# Designing a minibinder against a Streptomycetaceae cold-shock protein

Target cold-shock protein: MSYDNKAEGQVKWFNSEKGFGFIAQDSEPDKPLPDVFVHYSAIIVEPGKYRELVDGQRVRFLITRGQKGLQAEEVEPLSKPVQGAHHRH

Starting binder: SNPYEMGVSEEMVEIFLDFMGDALKENGIPFKSRAEVRKAVESMTYKEFSENAKRLKDIQKDPEELAKLVDELLEIAKERQ

Here is the predicted structure of the unmutated complex.
């Protein structure tokens, strides 16, 4: 199955305690794109890994463009967090 | 068209209200205006939501800034009915 509308970007900020944040989409300088809301439940992680994102982390994700607002789904981290990030439980 | 003209979903509204409520509670401030704040959030463009959610994250442990944000949201609700 191909999802040709996948987007890439960087986590602008993510509040681990509240489980949501925003992703800054990659865009061309003359065509800015809006930040995309991400909820904790949309993050794809391996079992036993923390379900969180860190500011600046590269991600790939689907954008749901319903009748209202943009929301990220199937959010995949493209790089692993720095080694110290796992001290959260 | 401008993607920031899109409105927010009911899920986003509920998450914002839950976050605002928790922040107020943790700072000992009663959430007396929840219905009016909901109206303000429901009226937001996507751009406004993104900016206000970031602000709330940044000020969530600052009661003076939380009170300012509540006041601004109440004004938005009055202006946009």
């Amino acid at each position: 199955m191909s999802y040709d509308n996948k987007a890439e970007g960087q986590v602008k900020w993510f509040n681990s305690e509240k489980g949501f944040g925003f992703i800054a989409q990659d865009s061309e300088p003359d065509k800015p794109l809006p930040d995309v809301f991400v909820h904790y439940s949309a993050i794809i992680v391996e079992p036993g890994k923390y379900r969180e994102l860190v500011d600046g982390q590269r991600v790939r994700f689907l954008i749901t463009r319903g009748q209202k607002g943009l929301q990220a789904e199937e959010v995949e981290p493209l790089s692993k967090p720095v080694q110290g990030a796992h001290h959260r439980h | 068209s401008n993607p920031y003209e899109m409105g927010v979903s009911e899920e986003m509204v509920e998450i914002f209200l839950d976050f605002m409520g928790d922040a107020l509670k943790e700072n000992g401030i009663p959430f007396k205006s929840r219905a009016e704040v909901r109206k303000a959030v429901e009226s937001m463009t996507y751009k406004e939501f993104s900016e206000n959610a970031k602000r709330l994250k940044d000020i969530q442990k600052d009661p003076e800034e939380l009170a300012k944000l509540v006041d601004e949201l109440l004004e938005i609700a009055k202006e946009r009915q």

Nothing here was measured: every structure and every effect on binding is a model's prediction.

## F to P at position 19

The binder's F19, in helix 1, packs against target K18 and F20. Can proline take its place?

Prediction: By the model, this variant is much less likely to bind. No reliable pose emerges. Proline removes the aromatic ring and probably disrupts the helix.

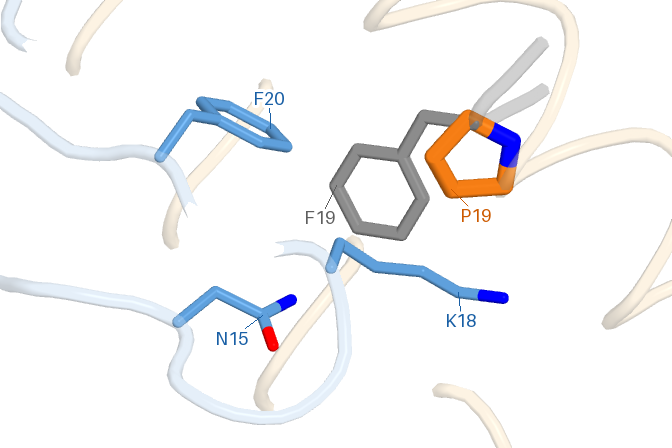
F to P at position 19 near target N15, K18 and F20, with the old side chain gray, the new one orange and target residues blue. These views use one predicted model apiece and draw its polar contacts as dashes; only those that persist from model to model count as bonds in the text.

## D to N at position 22, A to S at position 53

The binder's D22 forms a salt bridge with target K18, while A53, in helix 3, rests on target W13 and F22. What happens when both are replaced?

Prediction: Binding becomes far less likely, and the model cannot place the binder with confidence. Losing the charge or putting a hydroxyl against aromatic rings could each be responsible.

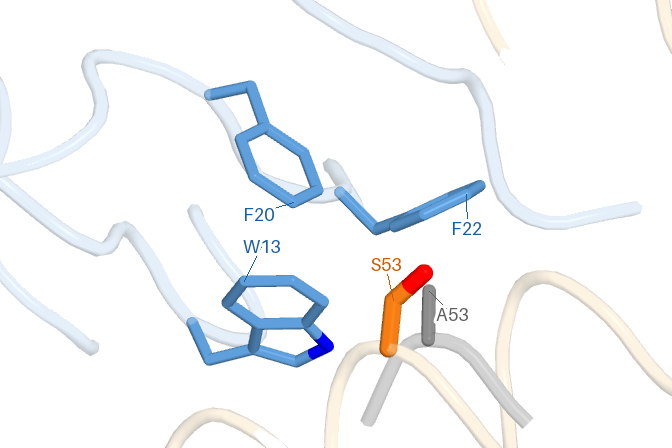
A to S at position 53, with target W13, F20 and F22.

## E to L at position 11, S to H at position 50

In helix 1, the binder's E11 hydrogen-bonds to target Q71; in helix 3, S50 touches target F22. How do leucine and histidine compare?

Prediction: The model finds this variant more likely to bind, and it becomes the parent. L11 packs against target H39, H50 reaches target F22 and D35, and the binder's F49 adds target F37. Broader packing may explain the gain, though neither replacement can be credited alone.

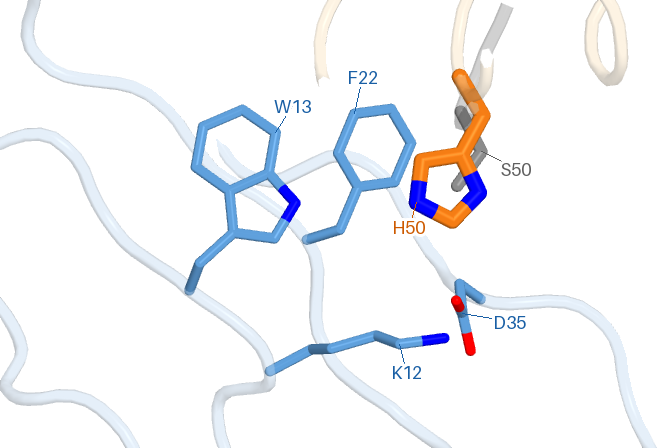
S to H at position 50, with target K12, W13, F22 and D35.

## V to Q at position 8, D to E at position 22

The binder's loop residue V8 grazes target K68, and D22 pairs with target K18. What do longer side chains do here?

Prediction: The modelled chance of binding falls steeply, with no dependable pose. Glutamate keeps the charge, so its extra length, the polar glutamine, or both may be at fault.

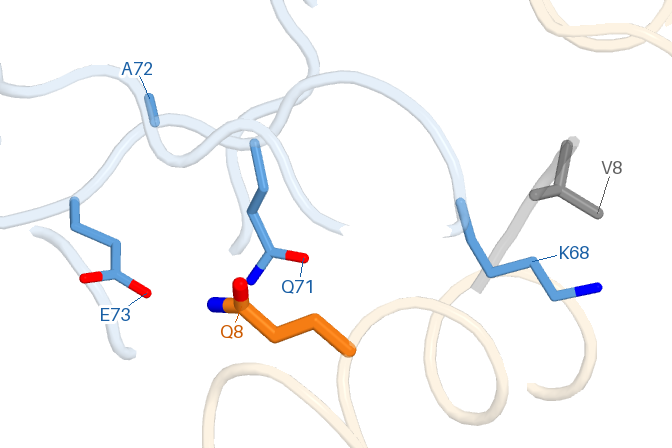
V to Q at position 8, laid onto the parent's pose, with target K68, Q71, A72 and E73.

## G to Y at position 7, H to M at position 50

The binder's G7 skims the target loop from Q67 to G69, while H50 lies against target F22 and D35. How do tyrosine and methionine fare?

Prediction: This pair is much less likely to bind, by the model. Y7 makes a backbone hydrogen bond with target K68, and M50 keeps histidine's partners. However, binder P3 leaves target L70, and binder Y46 loses its hydrogen bond to the target's D35 backbone. The binder's loop may have shifted, but the two effects are entangled.

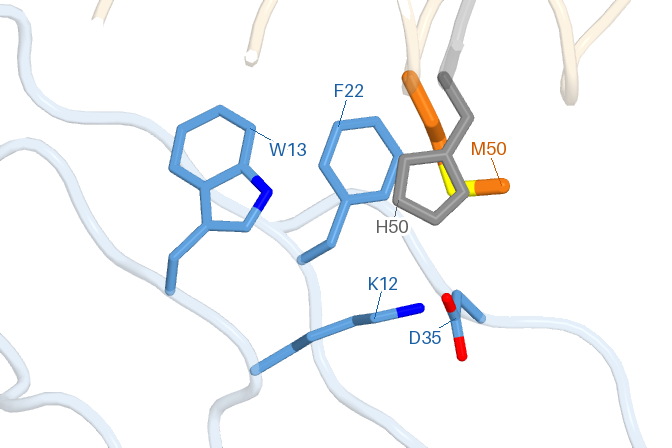
H to M at position 50, with target K12, W13, F22 and D35.

## V to A at position 8

The binder's V8 only brushes target K68. Does its size matter?

Prediction: With alanine, the model considers binding less likely. A8 still brushes K68 and binder I15 gains target F37, but binder Y4 and Y46 lose their hydrogen bonds to the target's D35 backbone. Valine may help hold the binder's loop in shape.

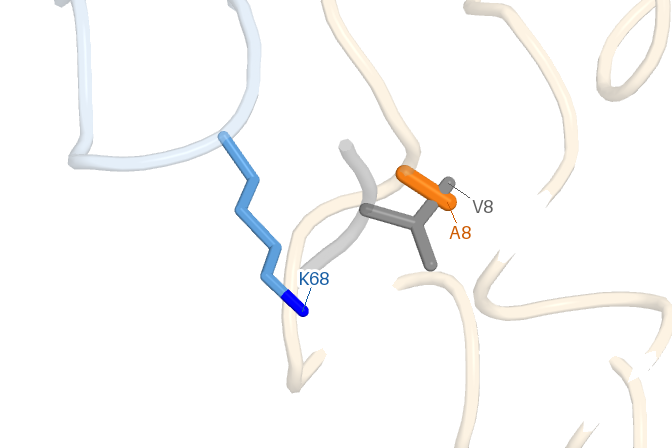
V to A at position 8, with target K68.

## L to H at position 11

The binder's L11 leans on target H39. What if histidine faces histidine?

Prediction: The variant is less likely to bind, according to the model. H11 still meets H39, but binder Y46 loses its bond to the target's D35 backbone. A polar ring may fit here less well than a nonpolar chain.

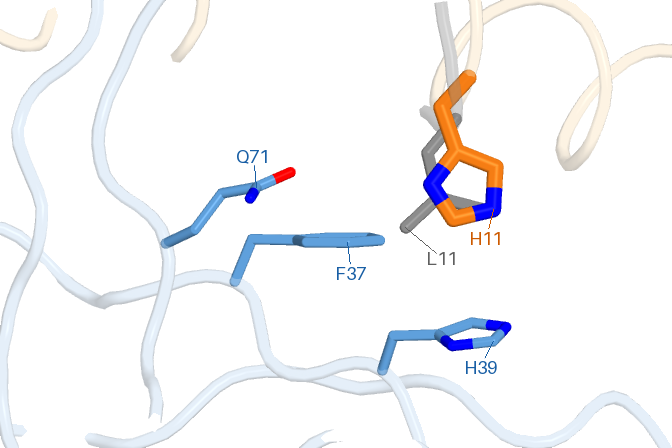
L to H at position 11, with target F37, H39 and Q71.

## L to V at position 11, F to D at position 49

The binder's L11 contacts target H39, and F49, in helix 3, covers target F22 and F37. What follows from replacing both?

Prediction: Binding is far less likely, and the model settles on no trustworthy pose. Burying aspartate against aromatic rings is a plausible cause, though the shorter valine may contribute.

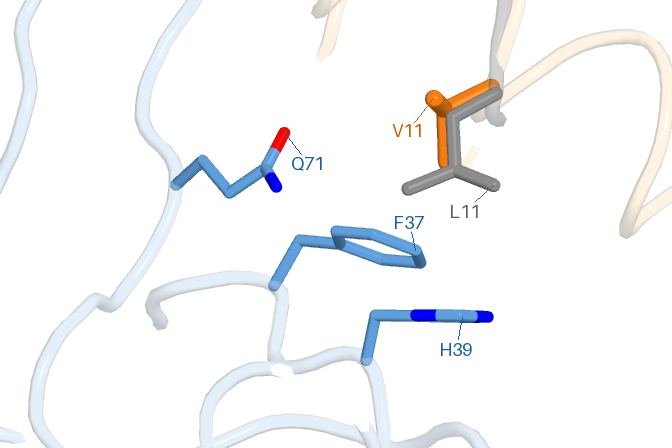
L to V at position 11, laid onto the parent's pose, with target F37, H39 and Q71.

## P to A at position 3

The binder's loop residue P3 touches target P34, R65 and L70. Is its ring needed?

Prediction: The model rates binding about as likely as before, and the parent stays. A3 keeps P34 and L70, suggesting that the ring and the R65 contact add little.

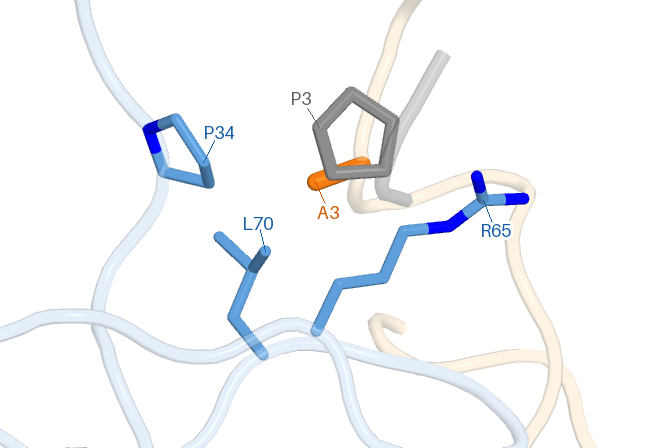
P to A at position 3, with target P34, R65 and L70.

## L to M at position 11

The binder's L11 presents a branched chain to target H39. How does an unbranched one compare?

Prediction: The modelled likelihood of binding is essentially unchanged, so leucine remains. M11 also packs against H39, consistent with a preference for a fairly long nonpolar chain.

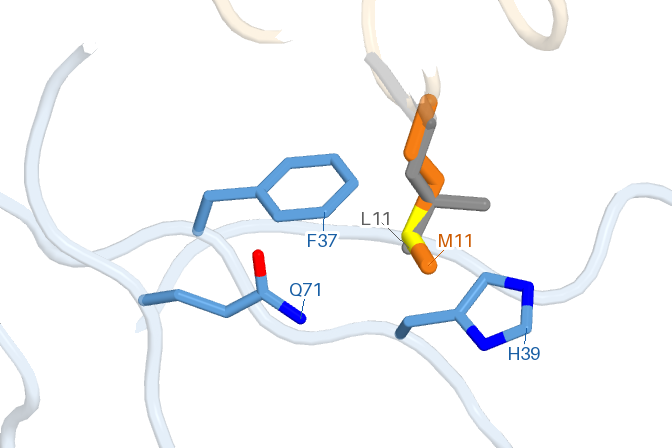
L to M at position 11, with target F37, H39 and Q71.

## F to L at position 49

The binder's F49 sits against target F22 and F37. Can leucine fill that role?

Prediction: Leucine makes binding less likely in the model. L49 has no lasting contact with the target, although binder I15 picks up target F37. Phenylalanine's reach and flat face probably matter beyond its nonpolar character.

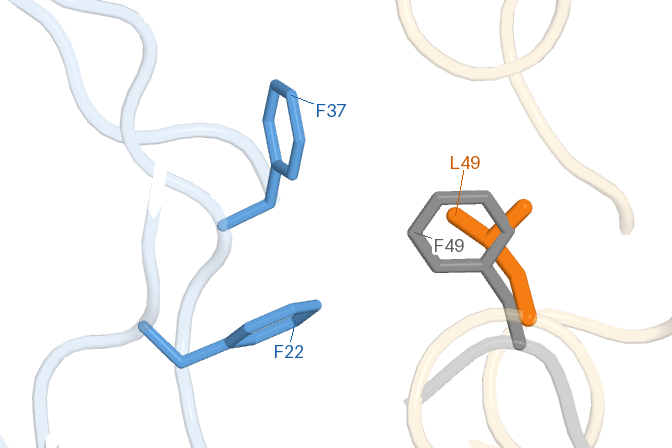
F to L at position 49, with target F22 and F37.

## H to E at position 50

The binder's H50 packs against target F22 and D35. What does a negative charge do there?

Prediction: By the model, this variant is much more likely to bind, and it becomes the parent. E50 keeps both contacts and forms a salt bridge with target K12, which apparently outweighs repulsion from D35. Binder I15 also trades target H39 for F37.

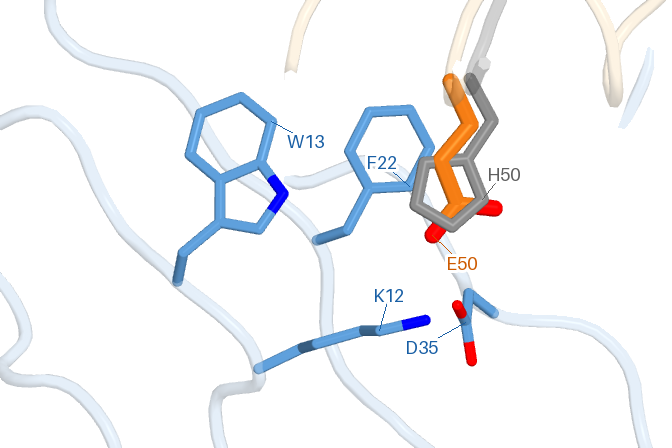
H to E at position 50, with target K12, W13, F22 and D35.

## I to M at position 15, K to G at position 54

In helix 1, the binder's I15 contacts target F20 and F37; in helix 3, K54 lies on target W13. How does the interface respond to these replacements?

Prediction: Binding is about equally likely by the model, and the parent is retained. M15 packs against target F20 and H39, while G54 scarcely reaches W13. Both positions may be tolerant, or their effects may cancel.

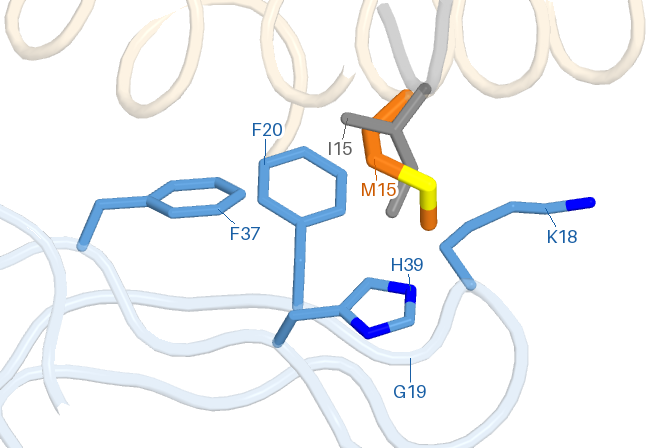
I to M at position 15, with target K18, G19, F20, F37 and H39.

## G to Y at position 7

The binder's G7 lies lightly against the target's Q67 to G69 loop. What does tyrosine do on its own?

Prediction: The model makes binding far less likely. Y7 merely grazes target G69. Binder P3 loses target L70, binder M6 loses target Q67, and binder Y46 loses its bond to the target's D35 backbone. Both Y7 variants suggest that this loop needs glycine's small size or flexibility.

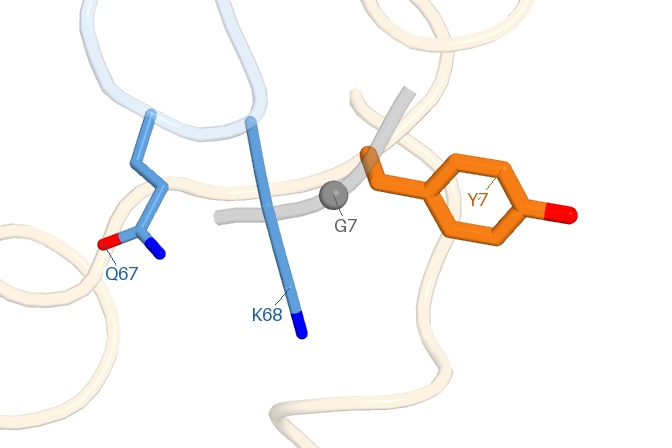
G to Y at position 7, with target Q67 and K68.

## F to G at position 19

The binder's F19 rests on target K18 and F20. What if its side chain is removed?

Prediction: This variant is less likely to bind, by the model. G19 hardly touches K18, and other contacts rearrange: binder I15 loses target F37, for example, while binder F49 gains target F20. Lost packing and a looser helix probably both contribute; proline's larger penalty on an earlier parent may reflect added backbone strain.

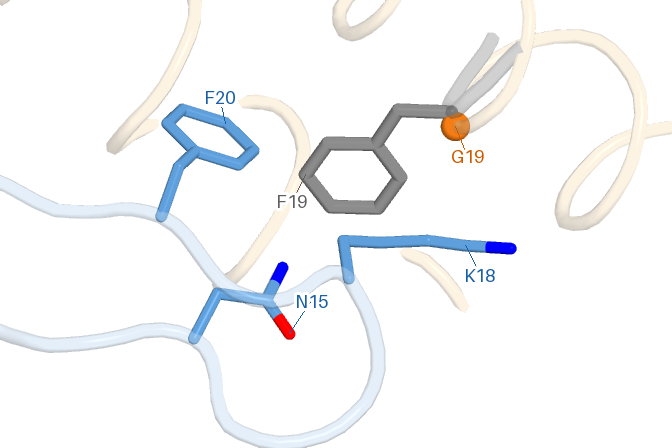
F to G at position 19, with target N15, K18 and F20.

## Y to W at position 46

The binder's Y46, in helix 3, packs against target F22, F37, G69 and L70 and hydrogen-bonds to the target backbone at D35, F37 and L70. How does tryptophan compare?

Prediction: The modelled likelihood of binding drops sharply. W46 touches target P34, G69 and L70, but the hydrogen bonds and the packing with F22 and F37 vanish. Tyrosine's hydroxyl and smaller ring seem matched to this site.

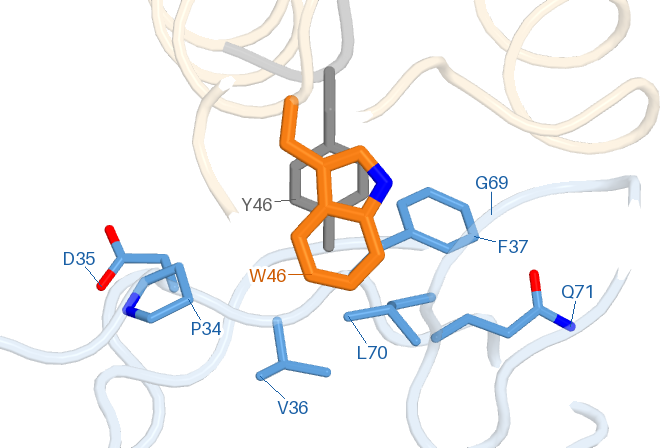
Y to W at position 46, with target P34, D35, V36, F37, G69, L70 and Q71.

## E to L at position 50, K to R at position 57

The binder's E50 pairs with target K12 beside F22 and D35, and K57, in helix 3, touches target W13. What do leucine and arginine change?

Prediction: Together they are much less likely to bind, by the model. L50 keeps F22 and D35, and R57 keeps W13, but the salt bridge disappears, as does binder Y4's bond to the target's D35 backbone. The missing charge is a likely cause, though arginine's share is unknown.

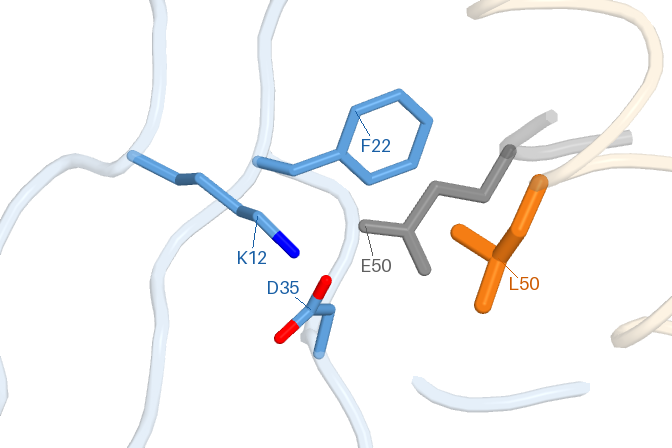
E to L at position 50, with target K12, F22 and D35.

## What does this target want from a binder?

The best design carries E to L at position 11 and S to E at position 50. By the model, it is much more likely to bind than the starting binder.

Final binder: SNPYEMGVSELMVEIFLDFMGDALKENGIPFKSRAEVRKAVESMTYKEFEENAKRLKDIQKDPEELAKLVDELLEIAKERQ

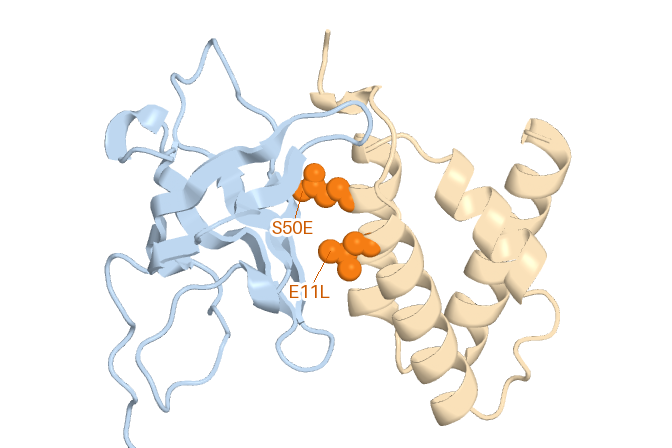
The whole final complex, with the target pale blue, the binder pale orange and side chains that differ from the start as orange spheres.

The predictions favor covering the target's aromatic face of W13, F20, F22 and F37. On the binder, they favor phenylalanine at 19 and 49, tyrosine at 46 for packing and backbone hydrogen bonds, and leucine or methionine at 11 against target H39. Binder M12, I15 and A53 complete the nonpolar patch.

At its edge, they favor glutamate at binder position 50, facing target K12. Binder D22, facing target K18, also looks worth keeping, though it is never replaced alone. Binder position 3 appears tolerant, as may 15 and 54.

The predictions argue against bulk at binder position 7, trimming V8, proline or glycine at 19, histidine at 11, tryptophan at 46, and a smaller or probably a charged side chain at 49.